# Fitting a minibinder against the strands of a winged helix domain

A protein surface that mixes acidic side chains with exposed hydrocarbon poses a chemical problem. Covering the greasy parts is rewarding, but it also pushes water away from nearby charges, and a binder has to make up that cost. The site here is such a surface, formed mostly by strands, on a winged helix-turn-helix domain-containing protein from an Oceanospirillaceae bacterium.

Target sequence: MKNDDTHNNAAATESKQLTKCKRKPTQKQQVLKHLQESGSGLTQAEAANLYNCWRLAPCICRLRKEGHIIDTIEEPNRQRTGTHARYILITEPTPPTAA

Starting minibinder, 86 residues: SAFLTDAETARLHARVRALPEDEWEDMAMAVISEMMRRDPDIGPREAYRLGREWLEKAGLSKRQEKRMKYRMYLAMRELFARRAAQ

Predicted starting complex, target first:
């Protein structure tokens, strides 16, 4: 899986962004790219299946700390009673990183 | 910032506060559909964001707000799936 490197240019010496990335994308980067590209967002089960990410909530917590506005929706379970979380990216971080 | 006028917002907020929870799906569909009518290029993330912002001002309890957010998400999924199929 290729990471989505909106900040990848900080490593301009790493011009190898073709089909093979020098560094593997972290699970956080894979999750962020998914949220950016899918209006349906992501659940824990989907993250485990797609990205082998078994602890989605901590990953979402880190993304929130980085300024991503991510909403949590309680979605009903299909196979039993109860709900699970679905995470939806609402807004990207504001541009105050370039002070 | 408000996708609807203040008058439209007040009327719909009063309506959603008065409706039984199981009728909220039609309200959410109407809100998202109207956003898409007013901005045909709107994406699903932005439509959900605007719906969430509108909903946060409705004066619902925290539990009601959370449940209505699910309806807003479902409406977004349904309407954008229909648009993609056209």
């Amino acid at each position: 899986m290729k990471n989505d490197d909106t900040h990848n240019n900080a490593a301009a010496t790493e011009s190898k962004q073709l089909t093979k990335c020098k560094r593997k994308p972290t699970q956080k980067q894979q999750v962020l790219k998914h949220l950016q590209e899918s209006g349906s967002g992501l659940t824990q089960a989907e993250a485990a299946n797609l990205y082998n990410c078994w602890r989605l909530a901590p990953c979402i917590c880190r993304l929130r700390k980085e300024g991503h506005i991510i909403d949590t929706i309680e979605e009903p379970n299909r196979q039993r009673t109860g709900t699970h979380a679905r995470y939806i990216l609402i807004t990207e971080p504001t541009p105050p990183t370039a002070a | 910032s408000a996708f609807l006028t203040d008058a439209e917002t007040a009327r719909l907020h009063a309506r959603v506060r008065a409706l039984p929870e199981d009728e909220w799906e039609d309200m959410a569909m109407a809100v998202i559909s109207e956003m898409m009518r007013r901005d045909p290029d709107i994406g699903p993330r932005e439509a959900y964001r605007l719906g969430r912002e509108w909903l946060e001002k409705a004066g619902l309890s925290k539990r009601q707000e959370k449940r209505m957010k699910y309806r807003m998400y479902l409406a977004m999924r349904e309407l954008f799936a229909r648009r993609a199929a056209q």

All the structures and binding effects described here are predicted by computer, and none has been measured.

At the start, the binder's third helix lies against target Q36, D71, I73, L89 and I90. Its fourth helix reaches target S40, D71, I73, E75, P76, R86 and I88. Each design is made from, and compared with, the parent sequence, meaning the best one so far.

## The fourth helix and the target's strands

The first design changes R to Q at position 71, and predicted binding goes up. Neither side chain makes steady contact with the target, so the interface offers no explanation. Q71 joins the parent sequence.

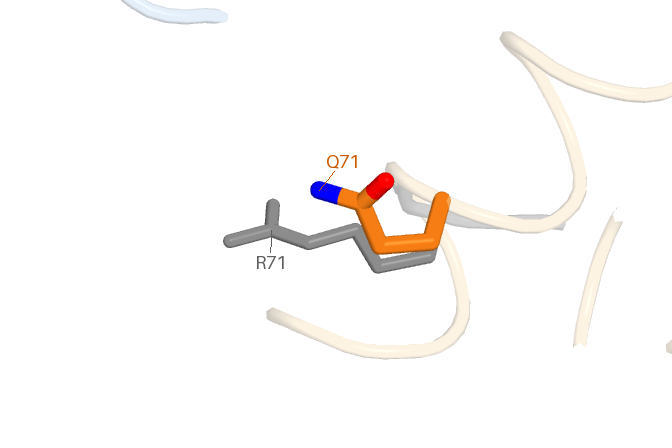
R to Q at position 71, with the old side chain in gray and the new in orange; target residues, blue in these close-ups, are too distant to appear here. Only one of the repeated predictions is pictured each time, with dashes for its possible hydrogen bonds; the text goes by what most predictions agree on, which may be fewer bonds.

For Y to H at position 70, predicted affinity is severely compromised. Binder Y70 rests against target I73, E75 and P76, whereas the histidine version cannot be placed on the target with confidence. Proline and isoleucine suit a broad aromatic face, and the smaller, more polar histidine probably covers them poorly. Y70 stays.

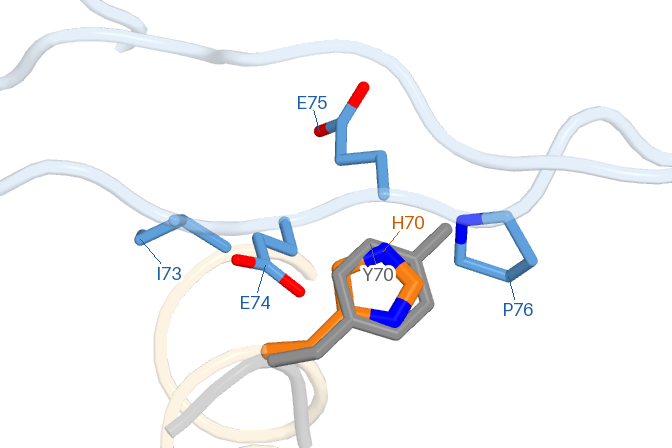
Y to H at position 70, beside target I73, E74, E75 and P76.

## Both ends of the site

With R to M at position 45, R to V at 49 and K to H at 66, modelled binding weakens sharply and the design is dropped. In the parent sequence, R45 hydrogen-bonds to the target's Q36 backbone, touches L89 and I90, and forms a salt bridge with E92. Binder R49 leans on target I90, and binder K66 pairs with target E74. The variant has no reliable bound structure. Lost charge pairing is a plausible cause, though no single mutation can be blamed.

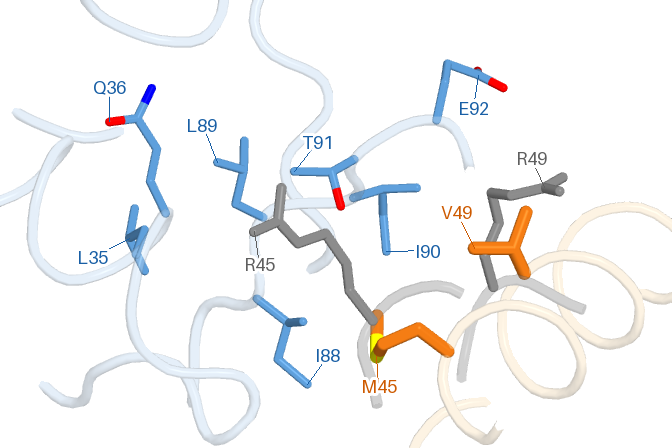
R to M at position 45 and R to V at 49, with target L35, Q36 and I88 through E92.

Next comes M to R at position 76, and predicted binding rises. Methionine only grazes target G39, while arginine lies along target I88 and hydrogen-bonds to the L89 backbone. Its hydrocarbon stem and polar tip seem well matched to this mixed patch. Elsewhere, binder K69 gains contact with target I73 and binder F80 with target G39, while binder Y48 loses touch with I73. R76 is carried forward.

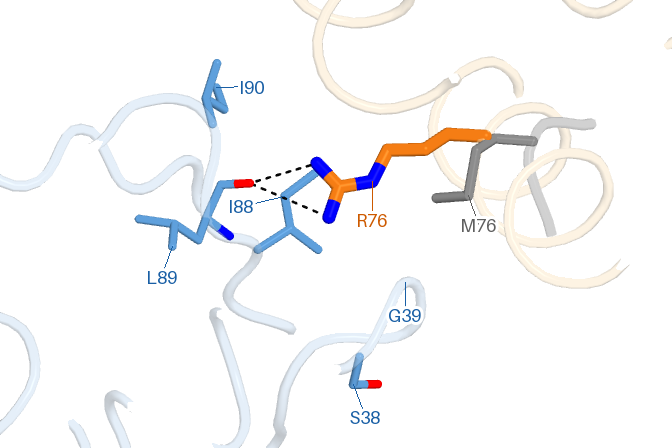
M to R at position 76, near target S38, G39, I88, L89 and I90.

## The first and second helices

Changing A to G at position 18 leaves expected affinity essentially unaltered. This first-helix position has no steady target contact with either residue. Glycine generally destabilizes helices, but no clear penalty shows here. The parent sequence keeps A18.

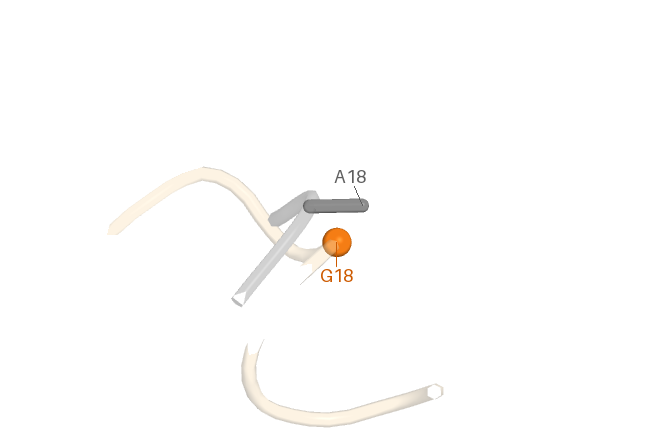
A to G at position 18, with no target residue near enough to draw.

With R to A at position 38, computed binding holds about steady. Neither side chain engages the target from this spot on the second helix. Binder R45 loses a hydrogen bond to the target's L35 backbone, apparently at little cost. The mutation is not retained.

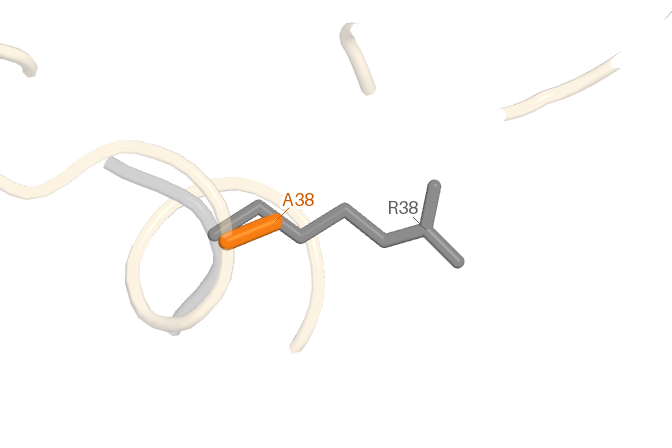
R to A at position 38, with no target residue close by.

## The acidic strand and the loop at target S40

Combining R to D at position 52, K to R at 66 and F to A at 80 sends predicted binding far down. Binder R52 normally forms a salt bridge with target D71, K66 pairs with target E74, and F80 covers target S38 and G39. The variant finds no dependable placement and is discarded. An aspartate facing D71 should be repulsive, but the other mutations may contribute too.

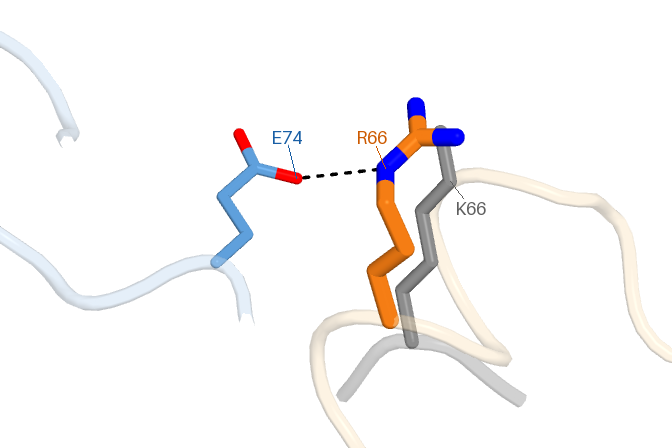
K to R at position 66, next to target E74.

For R to S at position 77, modelled affinity is lower. Arginine rests against target S40, while serine makes only glancing contact with G39 and S40. Serine is probably too short to engage this loop well, and R77 remains for now.

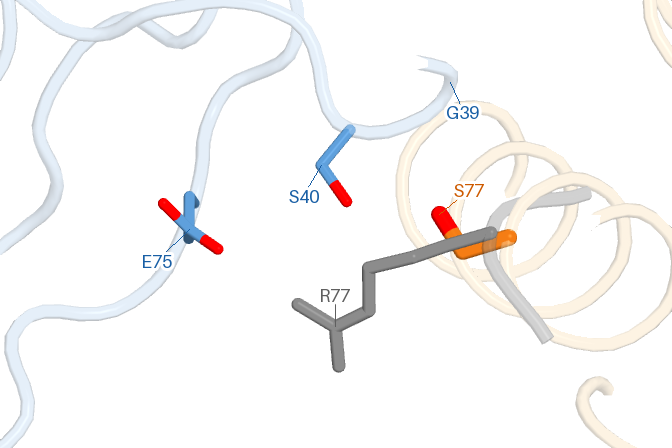
R to S at position 77, with target G39, S40 and E75.

With K to A at position 66, K to G at 69 and Y to K at 70, predicted binding falls steeply. The mutations remove the lysines that pair with target E74 and D71, along with the ring over target I73, E75 and P76. No trustworthy complex emerges. The result fits the earlier sensitivity at position 70 without isolating it, and the parent sequence stands.

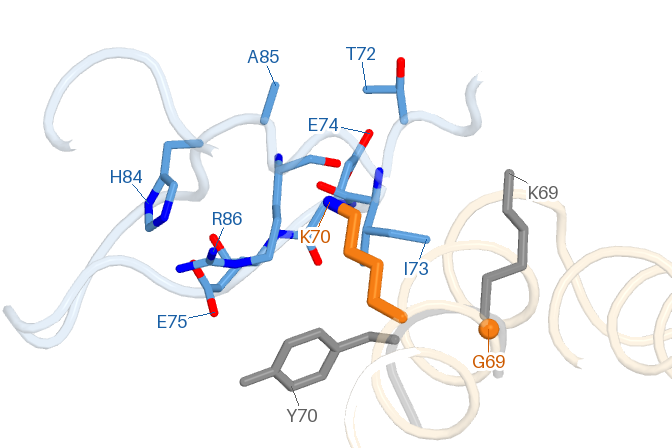
Y to K at position 70 and K to G at 69, laid onto the earlier design's pose beside target T72 through E75 and H84 through R86.

The next design takes R to K at position 52, K to E at 69 and R to H at 76, and computed binding drops heavily. Binder R52 and K69 both pair with target D71, and R76 reaches target I88 and the L89 backbone. The variant's position is uncertain, so its contacts cannot be read. Putting glutamate near D71 is a likely problem, although all the changes are rejected together.

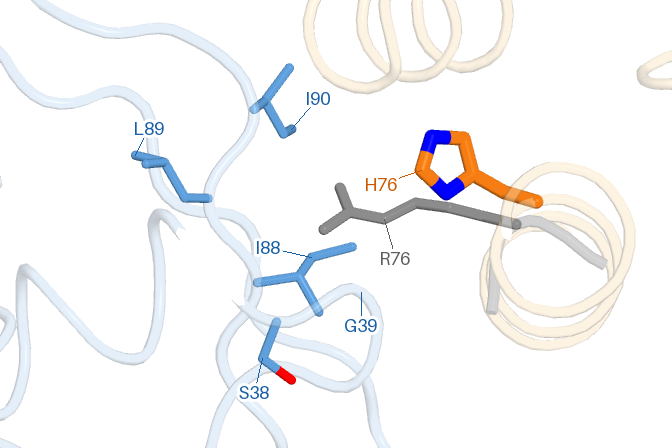
R to H at position 76, overlaid on the earlier design's pose near target S38, G39, I88, L89 and I90.

## In and around the central contacts

Changing E to F at position 65 improves predicted affinity. Neither residue steadily touches the target. Binder R52 adds close packing to its salt bridge with target D71, while binder R45 loses its bond to the target's L35 backbone. Removing a negative charge may help near an acidic surface, but the contacts do not establish the cause. F65 enters the parent sequence.

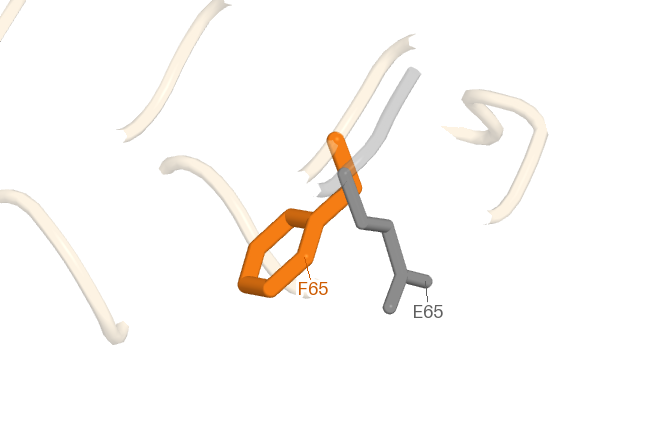
E to F at position 65, with no target residue within drawing range.

With Y to F at position 48, modelled binding weakens. Tyrosine hydrogen-bonds to target D71 and sits against I73, I88 and I90. Phenylalanine keeps the isoleucine contacts but, lacking the hydroxyl, loses D71. Binder R45 and Y73 gain backbone hydrogen bonds to target L35 and S40, respectively, yet these apparently do not compensate. Y48 is kept.

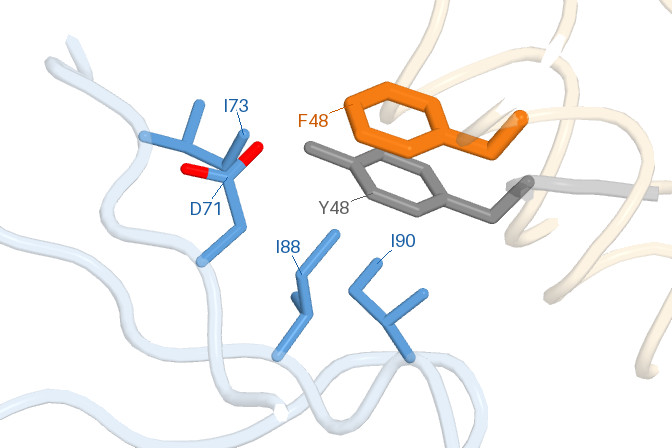
Y to F at position 48, among target D71, I73, I88 and I90.

For R to Q at position 52, Y to L at 73 and R to H at 76, predicted binding goes down a long way. In the parent sequence, R52 pairs with target D71, and Y73 spans target S40, I73, R86 and I88, hydrogen-bonding to R86. Binder R76 now bonds to the target's G39 backbone. The variant has no convincing bound arrangement and is set aside. It gives up charge, aromatic surface and reach at once, so their separate costs are unknown.

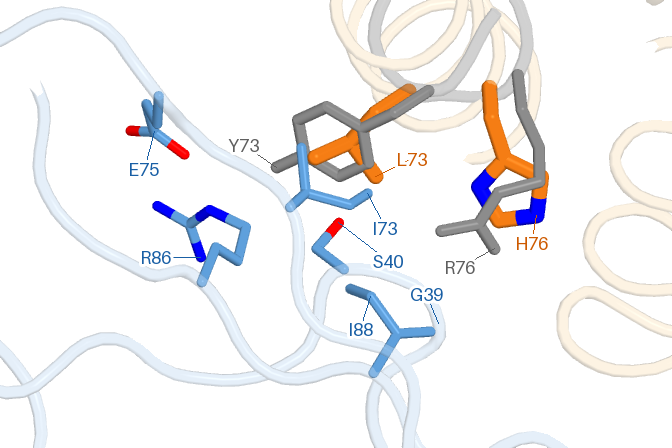
Y to L at position 73 and R to H at 76, with target G39, S40, I73, E75, R86 and I88.

After Y to H at position 48, expected affinity is about the same. Histidine preserves the hydrogen bond to target D71 and the contacts with I88 and I90, though both it and binder Y73 lose touch with target I73. Taken with the phenylalanine result, this suggests that bonding to D71 matters more here than ring size. The parent sequence retains Y48.

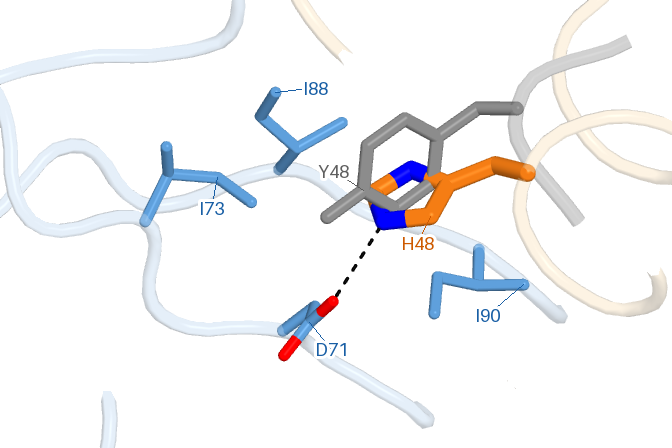
Y to H at position 48, among target D71, I73, I88 and I90.

With W to F at position 54, R to T at 63 and R to Q at 77, predicted binding improves. Positions 54 and 63 have no steady target contact before or after. At 77, an arginine that now only brushes target S40 gives way to a glutamine that hydrogen-bonds to it, and binder Y73 gains a bond to the S40 backbone. Glutamine may supply the reach that serine lacked, but the credit belongs to the set, and all three are carried forward.

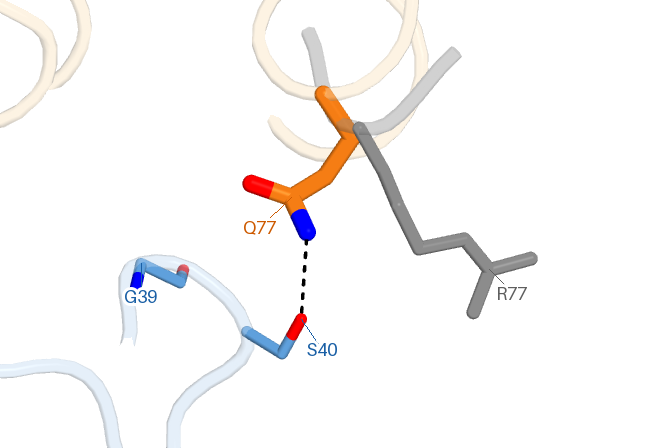
R to Q at position 77, beside target G39 and S40.

Making Y to R at position 48, R to K at 52 and K to S at 66 greatly reduces computed binding. These replace the ring and arginine that meet target D71 and the lysine that pairs with target E74. The variant cannot be positioned reliably and is not adopted. Keeping positive charge near D71 appears insufficient when these other features change.

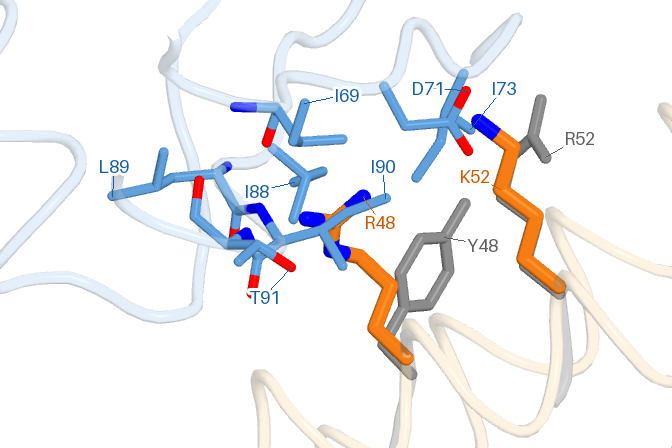
Y to R at position 48 and R to K at 52, laid onto the earlier design's pose with target I69, D71, I73 and I88 through T91.

## What this surface asks of a binder

The best design carries F54, T63, F65, Q71, R76 and Q77. It is predicted to bind far better than the start, with a confidently modelled interface.

Final sequence: SAFLTDAETARLHARVRALPEDEWEDMAMAVISEMMRRDPDIGPREAYRLGREFLEKAGLSKTQFKRMKYQMYLARQELFARRAAQ

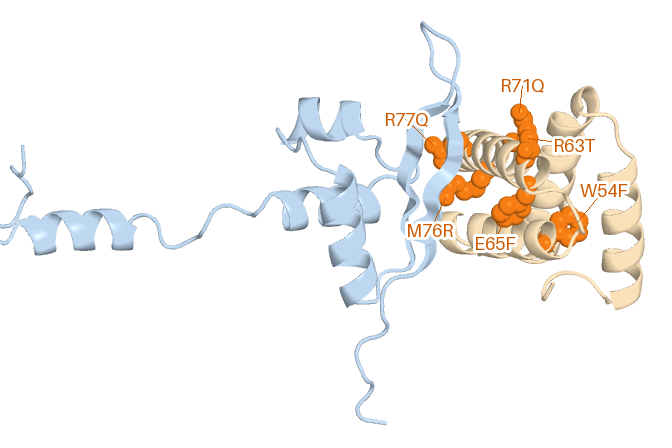
The whole final complex, with the target in pale blue, the binder in pale orange and side chains that differ from the start as orange spheres.

The predictions favor long, positively charged side chains facing the target's acids: binder R52 and K69 at D71, K66 at E74, and R45 at E92. These positions were only changed in combinations, so their individual importance remains an inference.

Over the hydrophobic strands, the models favor aromatic rings. Position 48 wants a ring that can also hydrogen-bond to target D71, with tyrosine and histidine both serving. Position 70 prefers tyrosine to histidine against target I73, E75 and P76. Binder Y73 covers target I73, R86 and I88, and the stem of binder R49 rests on target I90. At the target's G39 and S40 loop, polar side chains with some reach are favored, as with binder R76 and Q77.

The predictions argue against removing the hydrogen-bonding group at binder position 48, swapping the tyrosine at 70 for histidine, or shortening 77 to serine. Less directly, they warn against placing acids opposite target D71 or replacing several interface residues at once.